# Fitting an antibody to the MlaB surface

The surface this binder covers lies mostly near the N-terminus of its target, the MlaB component of an ABC-type Mla transporter from Aureimonas. It spans strands, loops and one side of a helix. The binder is an antibody Fv.

Target: MTSPAAHLVLDGSYDLSGLVVLREDLMRAAGETVDGVLHLDMGGVGAADVGFVQLLLSLDVSLAASGRRLTATASEAVRALFERCGAPLPAVS

Starting design: VH: QVQLQQSGPELVKPGVSVKISCKASGYTFSGYKIYWVKQRPGQGLEWIGWIDPGSGDTKYNEKFKGKATLTADTSSSTASMQLSSLTSEDSAVYFCARRGQPDLEYWGQGTSVTVSS VL: DIVLTQSPASLAVSLGQRATISCRASESLLKGDVNYLNWYQQKPGQPPKLLIYRASFLASGIPARFSGSGSRTDFTLTINPVEADDVATYYCQQSKSQSMTFGSGTKLEIK

Here is the predicted structure of the unmutated complex.
Amino acid sequence: MTSPAAHLVLDGSYDLSGLVVLREDLMRAAGETVDGVLHLDMGGVGAADVGFVQLLLSLDVSLAASGRRLTATASEAVRALFERCGAPLPAVS
Amino acid sequence: QVQLQQSGPELVKPGVSVKISCKASGYTFSGYKIYWVKQRPGQGLEWIGWIDPGSGDTKYNEKFKGKATLTADTSSSTASMQLSSLTSEDSAVYFCARRGQPDLEYWGQGTSVTVSS
Amino acid sequence: DIVLTQSPASLAVSLGQRATISCRASESLLKGDVNYLNWYQQKPGQPPKLLIYRASFLASGIPARFSGSGSRTDFTLTINPVEADDVATYYCQQSKSQSMTFGSGTKLEIK
Repeated sequence: MTSPAAHLVLDGSYDLSGLVVLREDLMRAAGETVDGVLHLDMGGVGAADVGFVQLLLSLDVSLAASGRRLTATASEAVRALFERCGAPLPAVS
Repeated sequence: QVQLQQSGPELVKPGVSVKISCKASGYTFSGYKIYWVKQRPGQGLEWIGWIDPGSGDTKYNEKFKGKATLTADTSSSTASMQLSSLTSEDSAVYFCARRGQPDLEYWGQGTSVTVSS
Repeated sequence: DIVLTQSPASLAVSLGQRATISCRASESLLKGDVNYLNWYQQKPGQPPKLLIYRASFLASGIPARFSGSGSRTDFTLTINPVEADDVATYYCQQSKSQSMTFGSGTKLEIK
């Protein structure tokens, strides 16, 4: 069997305009979650702001409410951003 | 639908510069890095570098620092690579690519550069 | 830079038989629980086509006779059974680093 959990690659910079596209991509990927797990590969994210953190936290809450999970691989920039915002990074696998 | 359309083939003399373009459509250009890959005739694939159109950040393979310059124009959704001081070693097909879901899923058609003396 | 060593450089296989291509990385490609190793197929005059991602997952639209295995530093692409349409060059590629690298390629031919 080769059907993976849903996996979304984030590979850019996420300022205000980027967040609109990101939100659409996250909602699409969440709709495709086979095992109830969505994995975000954020290793390529260079720059992001508090809106990025808020969007991911909102997604995490939404998935959890339906018994689904969000996991992530994050760059040092993303890890530092979550720390500065006092926010939990989704579970790292 | 995501498309990367590259500029046409180039036949140039040694010592000059050439600029290859990669026009993106079907997605928000500033949201994704553009990767550049070189392939000499009968040879393998070699990563040149990437550009993040949203931030302007670049990263280069050390072999191509000083040879390749990557730029992006968000108003025209076009990434460009300038190759300087061309030699016969620069004769190759050059690809632009974008990561999808998964990884490097979207590739331009390639641009052939031929450097002849 | 992460060096990827592919073997063999070329391979001749009869139709209906198994082809096995290996890729060895100079350092582990495992980060978290994910191996960042991809496989591509390239036919002459075409850009590379993604076959396998994260070492073992089949890309959309790719036939199930392609499979990937391995972890950390040692990876294998298997084509079973080999069909005429599989004549191409195959490349492994790592995406663990933002400085991506490719293997040297393996040319598959039908004998």

Structures and binding outcomes here all come from computer prediction, and none is measured.

H: and L: mark the antibody's heavy and light chains, each numbered sequentially. Unprefixed residues, such as the histidine H7, belong to the target. Each trial modifies the incumbent, the best design so far, and is compared with it.

## The binding loops and nearby framework

Trial 1. The starting design has no reliable placement on the target, so its contacts are unknown. What follows from K to R at position H:33 together with R to K at position L:54?

Prediction: The modelled interaction gets weaker. Both replacements conserve charge, and with the placement still uncertain, no contact explains the decline.

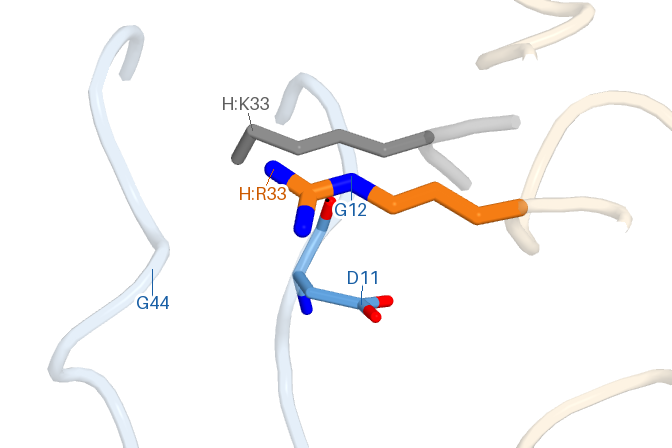
K to R at H:33 near D11, G12 and G44, with the old side chain gray, the new one orange and target residues blue. Dashes in these pictures mark polar contacts in a single prediction; only those that persist from model to model count as bonds in the text.

Trial 2. What about S to Q at position H:55 and F to I at position L:57, again without known contacts?

Prediction: The pair is predicted to be harmful. The binding position remains unresolved, and the starting design stays.

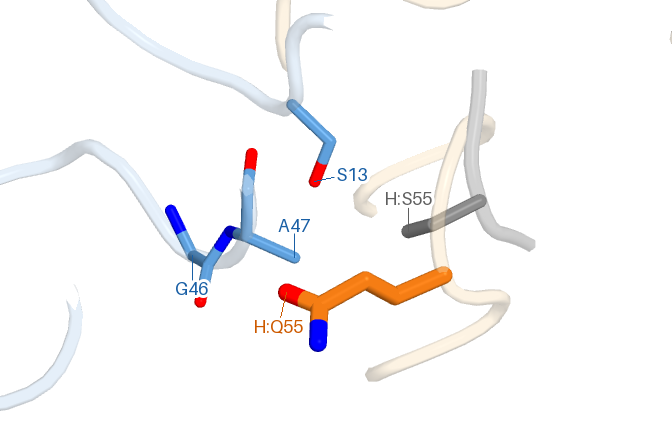
S to Q at H:55, with S13, G46 and A47.

Trial 3. How does the same unplaced design respond to Q to R at position H:101 and V to E at position L:34?

Prediction: The modelled interaction gets stronger, and both replacements are carried forward. H:R101 rests against L8 and R28 and forms a salt bridge with E32, while L:E34 hydrogen-bonds to H7. These polar pairings may anchor the antibody despite the like charge of R28, though their separate contributions are unknown.

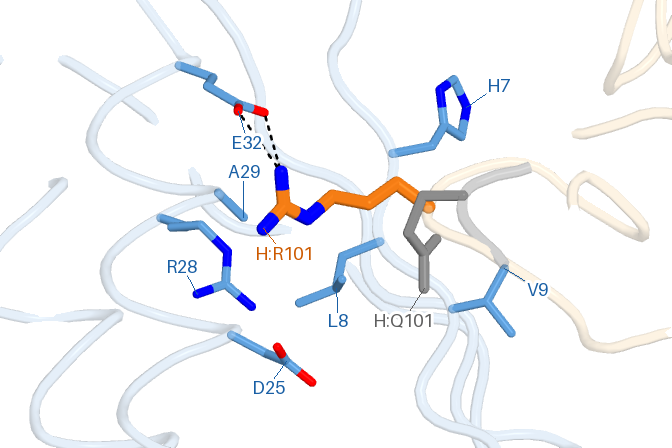
Q to R at H:101, with H7, L8, V9, D25, R28, A29 and E32.

## CDR-H1 and its surroundings

Trial 4. H:F29 makes no consistent contact with the target. What does F to N at position H:29 do?

Prediction: It is predicted to be deleterious, and the placement becomes uncertain again. Phenylalanine here commonly points into the antibody, so it may support the loop's shape.

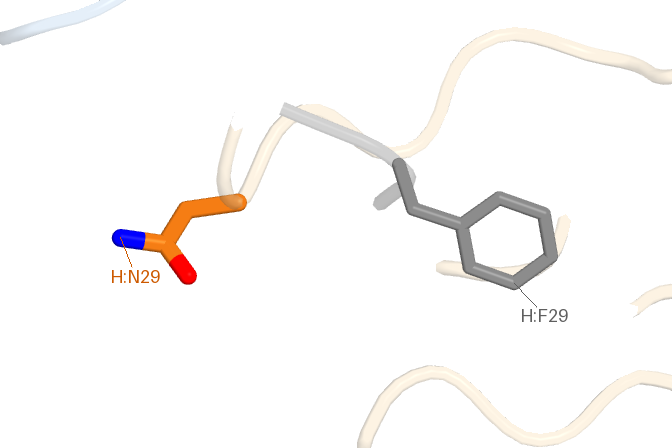
F to N at H:29, overlaid on the earlier design's pose, with no target residue near enough to draw.

Trial 5. H:G31 grazes D11, G12 and Y14, and the framework residue L:Y53 lies against H7. What comes of G to N at position H:31 with Y to F at position L:53?

Prediction: Together they are predicted to be helpful, giving a new incumbent. H:N31 packs against Y14 and makes a backbone hydrogen bond with G12, while L:F53 still meets H7. Elsewhere, H:D52 reaches G12 and L:Q98 bonds to the G43 backbone. A closer fit along the target's loops is plausible, but neither replacement can be credited alone.

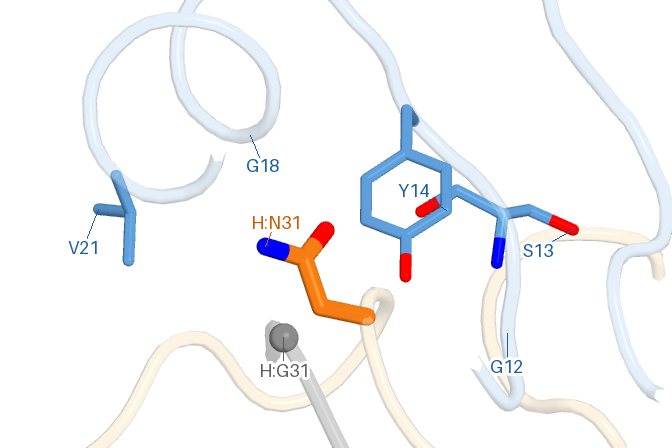
G to N at H:31, with G12, S13, Y14, G18 and V21.

Trial 6. H:S30 shares a backbone hydrogen bond with S13, and H:D52 bonds to S13 while touching G12. What happens with S to R at position H:30 and D to R at position H:52?

Prediction: The modelled interaction gets much weaker, and no dependable placement remains. Two long, positive side chains may crowd a spot where short polar ones fit.

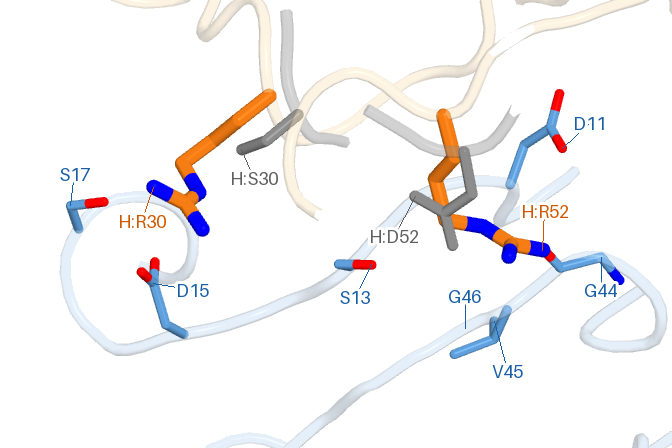
D to R at H:52 and S to R at H:30, with D11, S13, D15, S17 and G44 to G46.

Trial 7. H:K33 holds D11 through packing, a salt bridge and a backbone hydrogen bond, and also bonds to the G44 backbone. L:E34 rests on H7 and hydrogen-bonds to it. How do K to H at position H:33 and E to H at position L:34 fare?

Prediction: They are predicted to be very harmful, leaving the complex poorly defined. Histidine is shorter than lysine and mostly uncharged, so it probably serves D11 badly, though the light-chain replacement may share the blame.

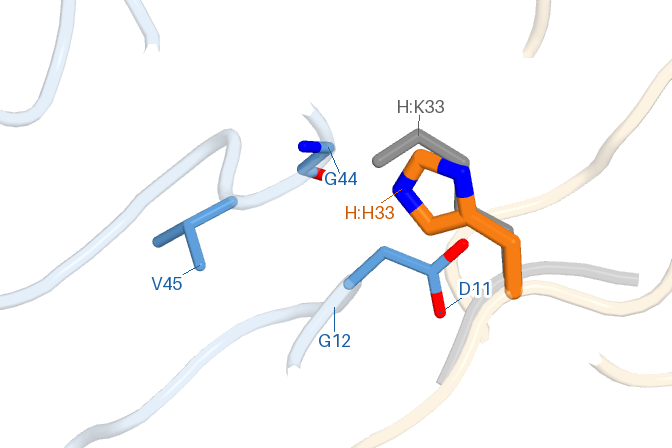
K to H at H:33, with D11, G12, G44 and V45.

## The light chain and the target's strands

Trial 8. L:E34 packs and hydrogen-bonds with H7. What is the effect of E to T at position L:34 alone?

Prediction: The modelled interaction gets weaker. Threonine keeps no steady target contact, probably because it is too short to reach H7. A new bond from H:N31 to the S13 backbone does not compensate.

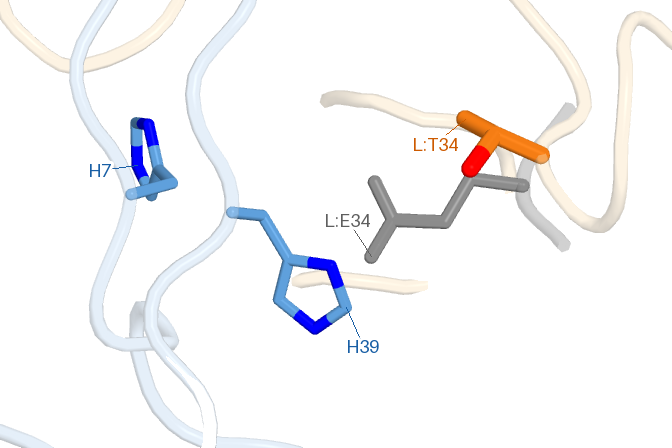
E to T at L:34, with H7 and H39.

Trial 9. L:R54 lies against H7 and forms a salt bridge with D41. What does R to K at position L:54 do by itself?

Prediction: This replacement is predicted to be deleterious. Lysine retains the salt bridge but loses the H7 packing, and L:Q98 lets go of G43. Arginine's broad, flat end seems to supply something that charge alone cannot.

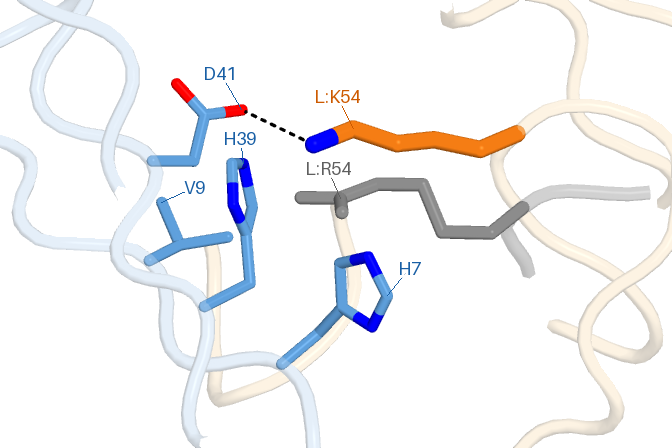
R to K at L:54, with H7, V9, H39 and D41.

## CDR-H3 and other loop contacts

Trial 10. H:R101 now packs against L8 and A29, bonds backbone to backbone with V9 and pairs with E32. L:E34 still holds H7. What results from R to V at position H:101 and E to F at position L:34?

Prediction: A much weaker modelled interaction, with no trustworthy placement. These hydrophobic side chains can supply neither the salt bridge nor the H7 hydrogen bond, which likely explains the loss.

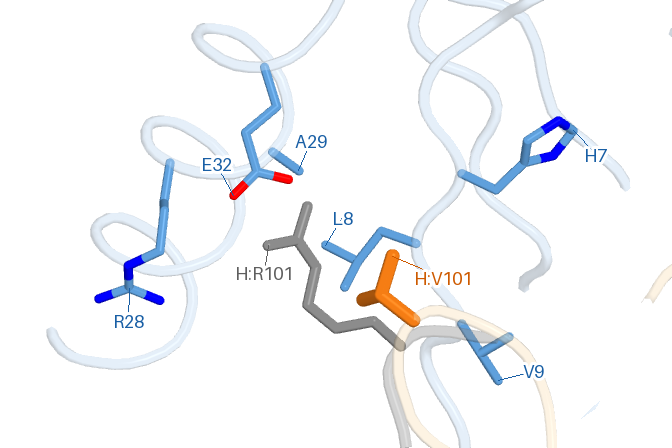
R to V at H:101, with H7, L8, V9, R28, A29 and E32.

Trial 11. H:R101 has those same contacts, and L:K31 rests on T73. What about R to P at position H:101 with K to R at position L:31?

Prediction: The combination is predicted to be strongly deleterious. H:P101 only brushes H7, L8 and V9, and L:R31 only skims D41, G43, T73 and S93. Proline lacks both a charge and a backbone NH, which may undo the grip on E32 and V9. The light chain's contacts also shift: L:Y36 gains a hydrogen bond to T73, L:R54 trades its D41 salt bridge for a bond to H7, and L:E34 and L:F57 lose their bonding and packing, respectively, with H7.

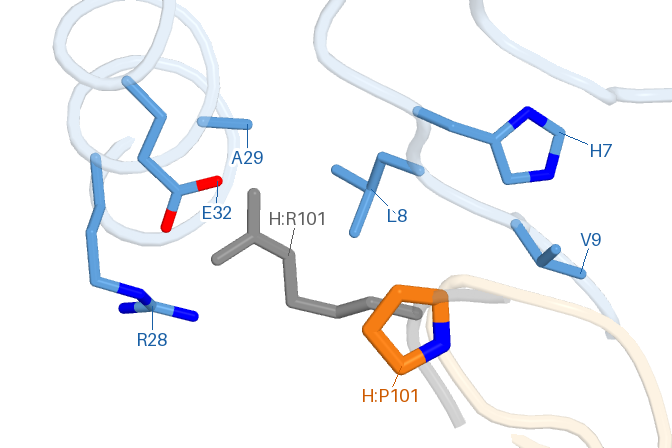
R to P at H:101, with H7, L8, V9, R28, A29 and E32.

Trial 12. H:R99 packs against V9 and D11 and forms salt bridges with D11 and D41, while H:R101 pairs with E32. How does the design take R to F at position H:99 and R to Y at position H:101?

Prediction: The modelled interaction gets far weaker, and its geometry becomes uncertain. Aromatic rings offer bulk but no positive charge, probably leaving this acidic surface short of partners.

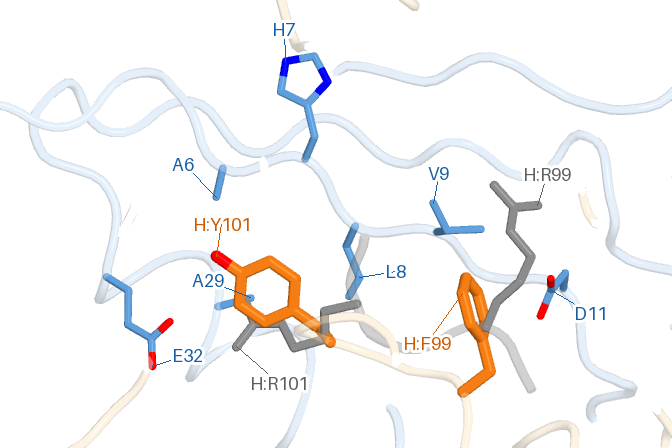
R to F at H:99 and R to Y at H:101, with A6 to V9, D11, A29 and E32.

Trial 13. H:K33 engages D11 and G44, whereas H:P102 hardly meets V9. What follows from K to G at position H:33 and P to A at position H:102?

Prediction: The pair is predicted to be very harmful, and the antibody has no settled position. Removing the lysine's salt bridge is a likely cause, although losing proline could also loosen CDR-H3.

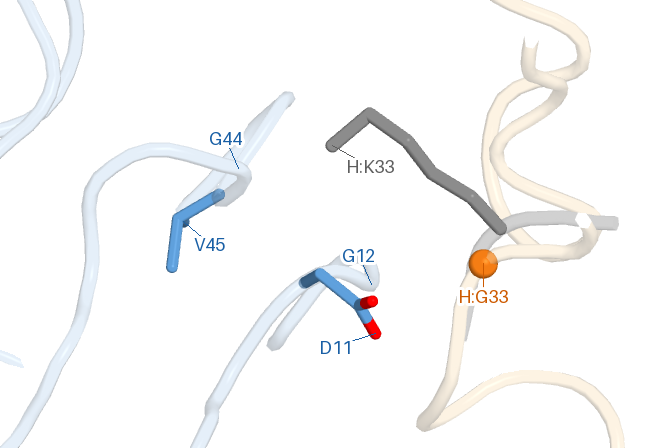
K to G at H:33, with D11, G12, G44 and V45.

## The rim of the interface

Trial 14. H:G54 lightly touches S13, and L:G32 lightly touches S93. What do G to A at position H:54 and G to N at position L:32 bring?

Prediction: They are predicted to be strongly deleterious. H:A54 still only grazes S13, and L:N32 packs against T73. H:D52 loses its packing on G12, as does L:R54 on H7. These modest shifts do not clearly explain so large a decline.

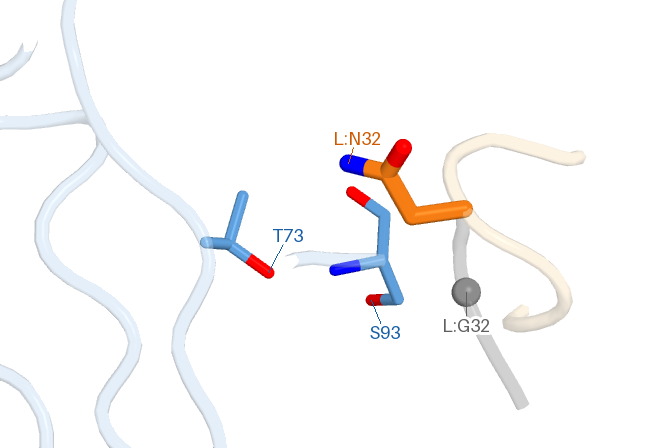
G to N at L:32, with T73 and S93.

Trial 15. H:G54 makes only glancing contact with S13. What happens with G to R at position H:54?

Prediction: The modelled interaction gets much stronger, and this design becomes the incumbent. Arginine lies along S13, Y14 and D15, bonding to the S13 backbone and forming a salt bridge with D15. H:N31 gains packing on G18, while H:D52 loses it on G12. Length and charge together probably let arginine use a stretch of loop beyond the reach of glycine or alanine.

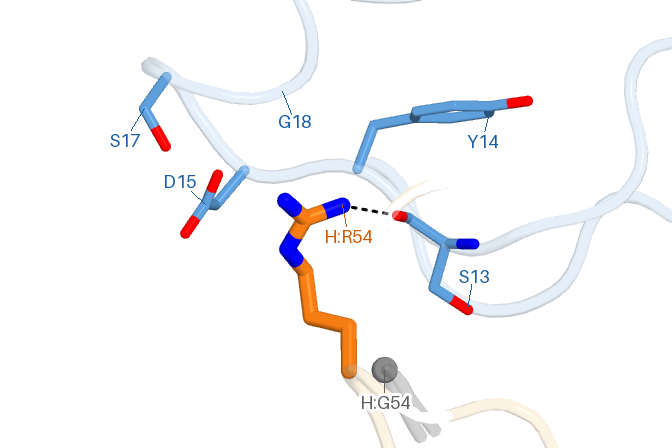
G to R at H:54, with S13, Y14, D15, S17 and G18.

Trial 16. At the helix end of the site, H:R101 touches A29, pairs with E32 and bonds to the V9 backbone. What does R to A at position H:101 do?

Prediction: It is predicted to be very harmful. Alanine packs only against L8, and H:N31 loses its packing on G18. This lone replacement suggests that the arginine side chain both engages E32 and positions the backbone against V9.

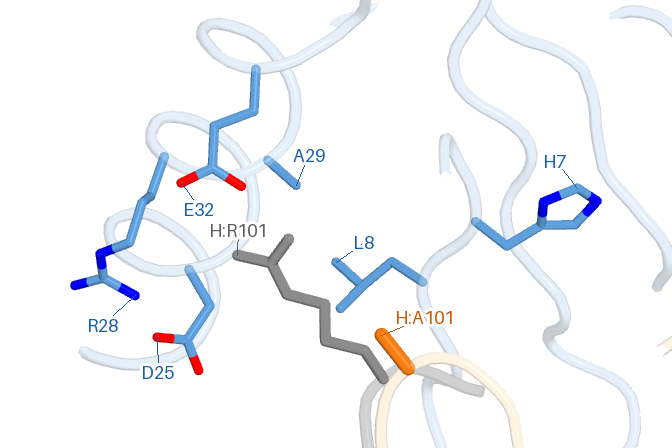
R to A at H:101, with H7, L8, D25, R28, A29 and E32.

## The whole interface

The best design comes from trial 15, with a confidently modelled interface and far stronger predicted binding than the start. It carries H:N31, H:R54, H:R101, L:E34 and L:F53.

Final design: VH: QVQLQQSGPELVKPGVSVKISCKASGYTFSNYKIYWVKQRPGQGLEWIGWIDPRSGDTKYNEKFKGKATLTADTSSSTASMQLSSLTSEDSAVYFCARRGRPDLEYWGQGTSVTVSS VL: DIVLTQSPASLAVSLGQRATISCRASESLLKGDENYLNWYQQKPGQPPKLLIFRASFLASGIPARFSGSGSRTDFTLTINPVEADDVATYYCQQSKSQSMTFGSGTKLEIK

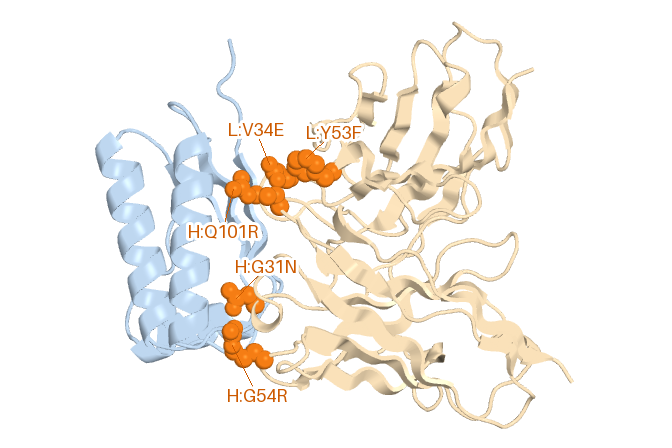
The final complex, with the target pale blue, the binder pale orange and side chains that differ from the start as orange spheres.

The predictions favor long, positive side chains facing the target's acids: H:R54 at D15, H:R101 at E32, H:K33 and H:R99 at D11, and H:R99 and L:R54 at D41. Single replacements support the arginines at H:54, H:101 and L:54, while the evidence for H:33 and H:99 comes only from pairs.

Around H7, they favor glutamate at L:34 for hydrogen bonding, with L:R54, L:F53 and L:F57 packing alongside. Near S13 and Y14, the preferred design uses the compact polar residues H:D52 and H:N31.

The predictions argue against neutralizing the basic anchors, shortening L:E34, swapping L:R54 for lysine or making H:F29 polar. They also disfavor arginines at H:30 and H:52 together, so positive charge appears useful only where it fits and can reach an acidic partner.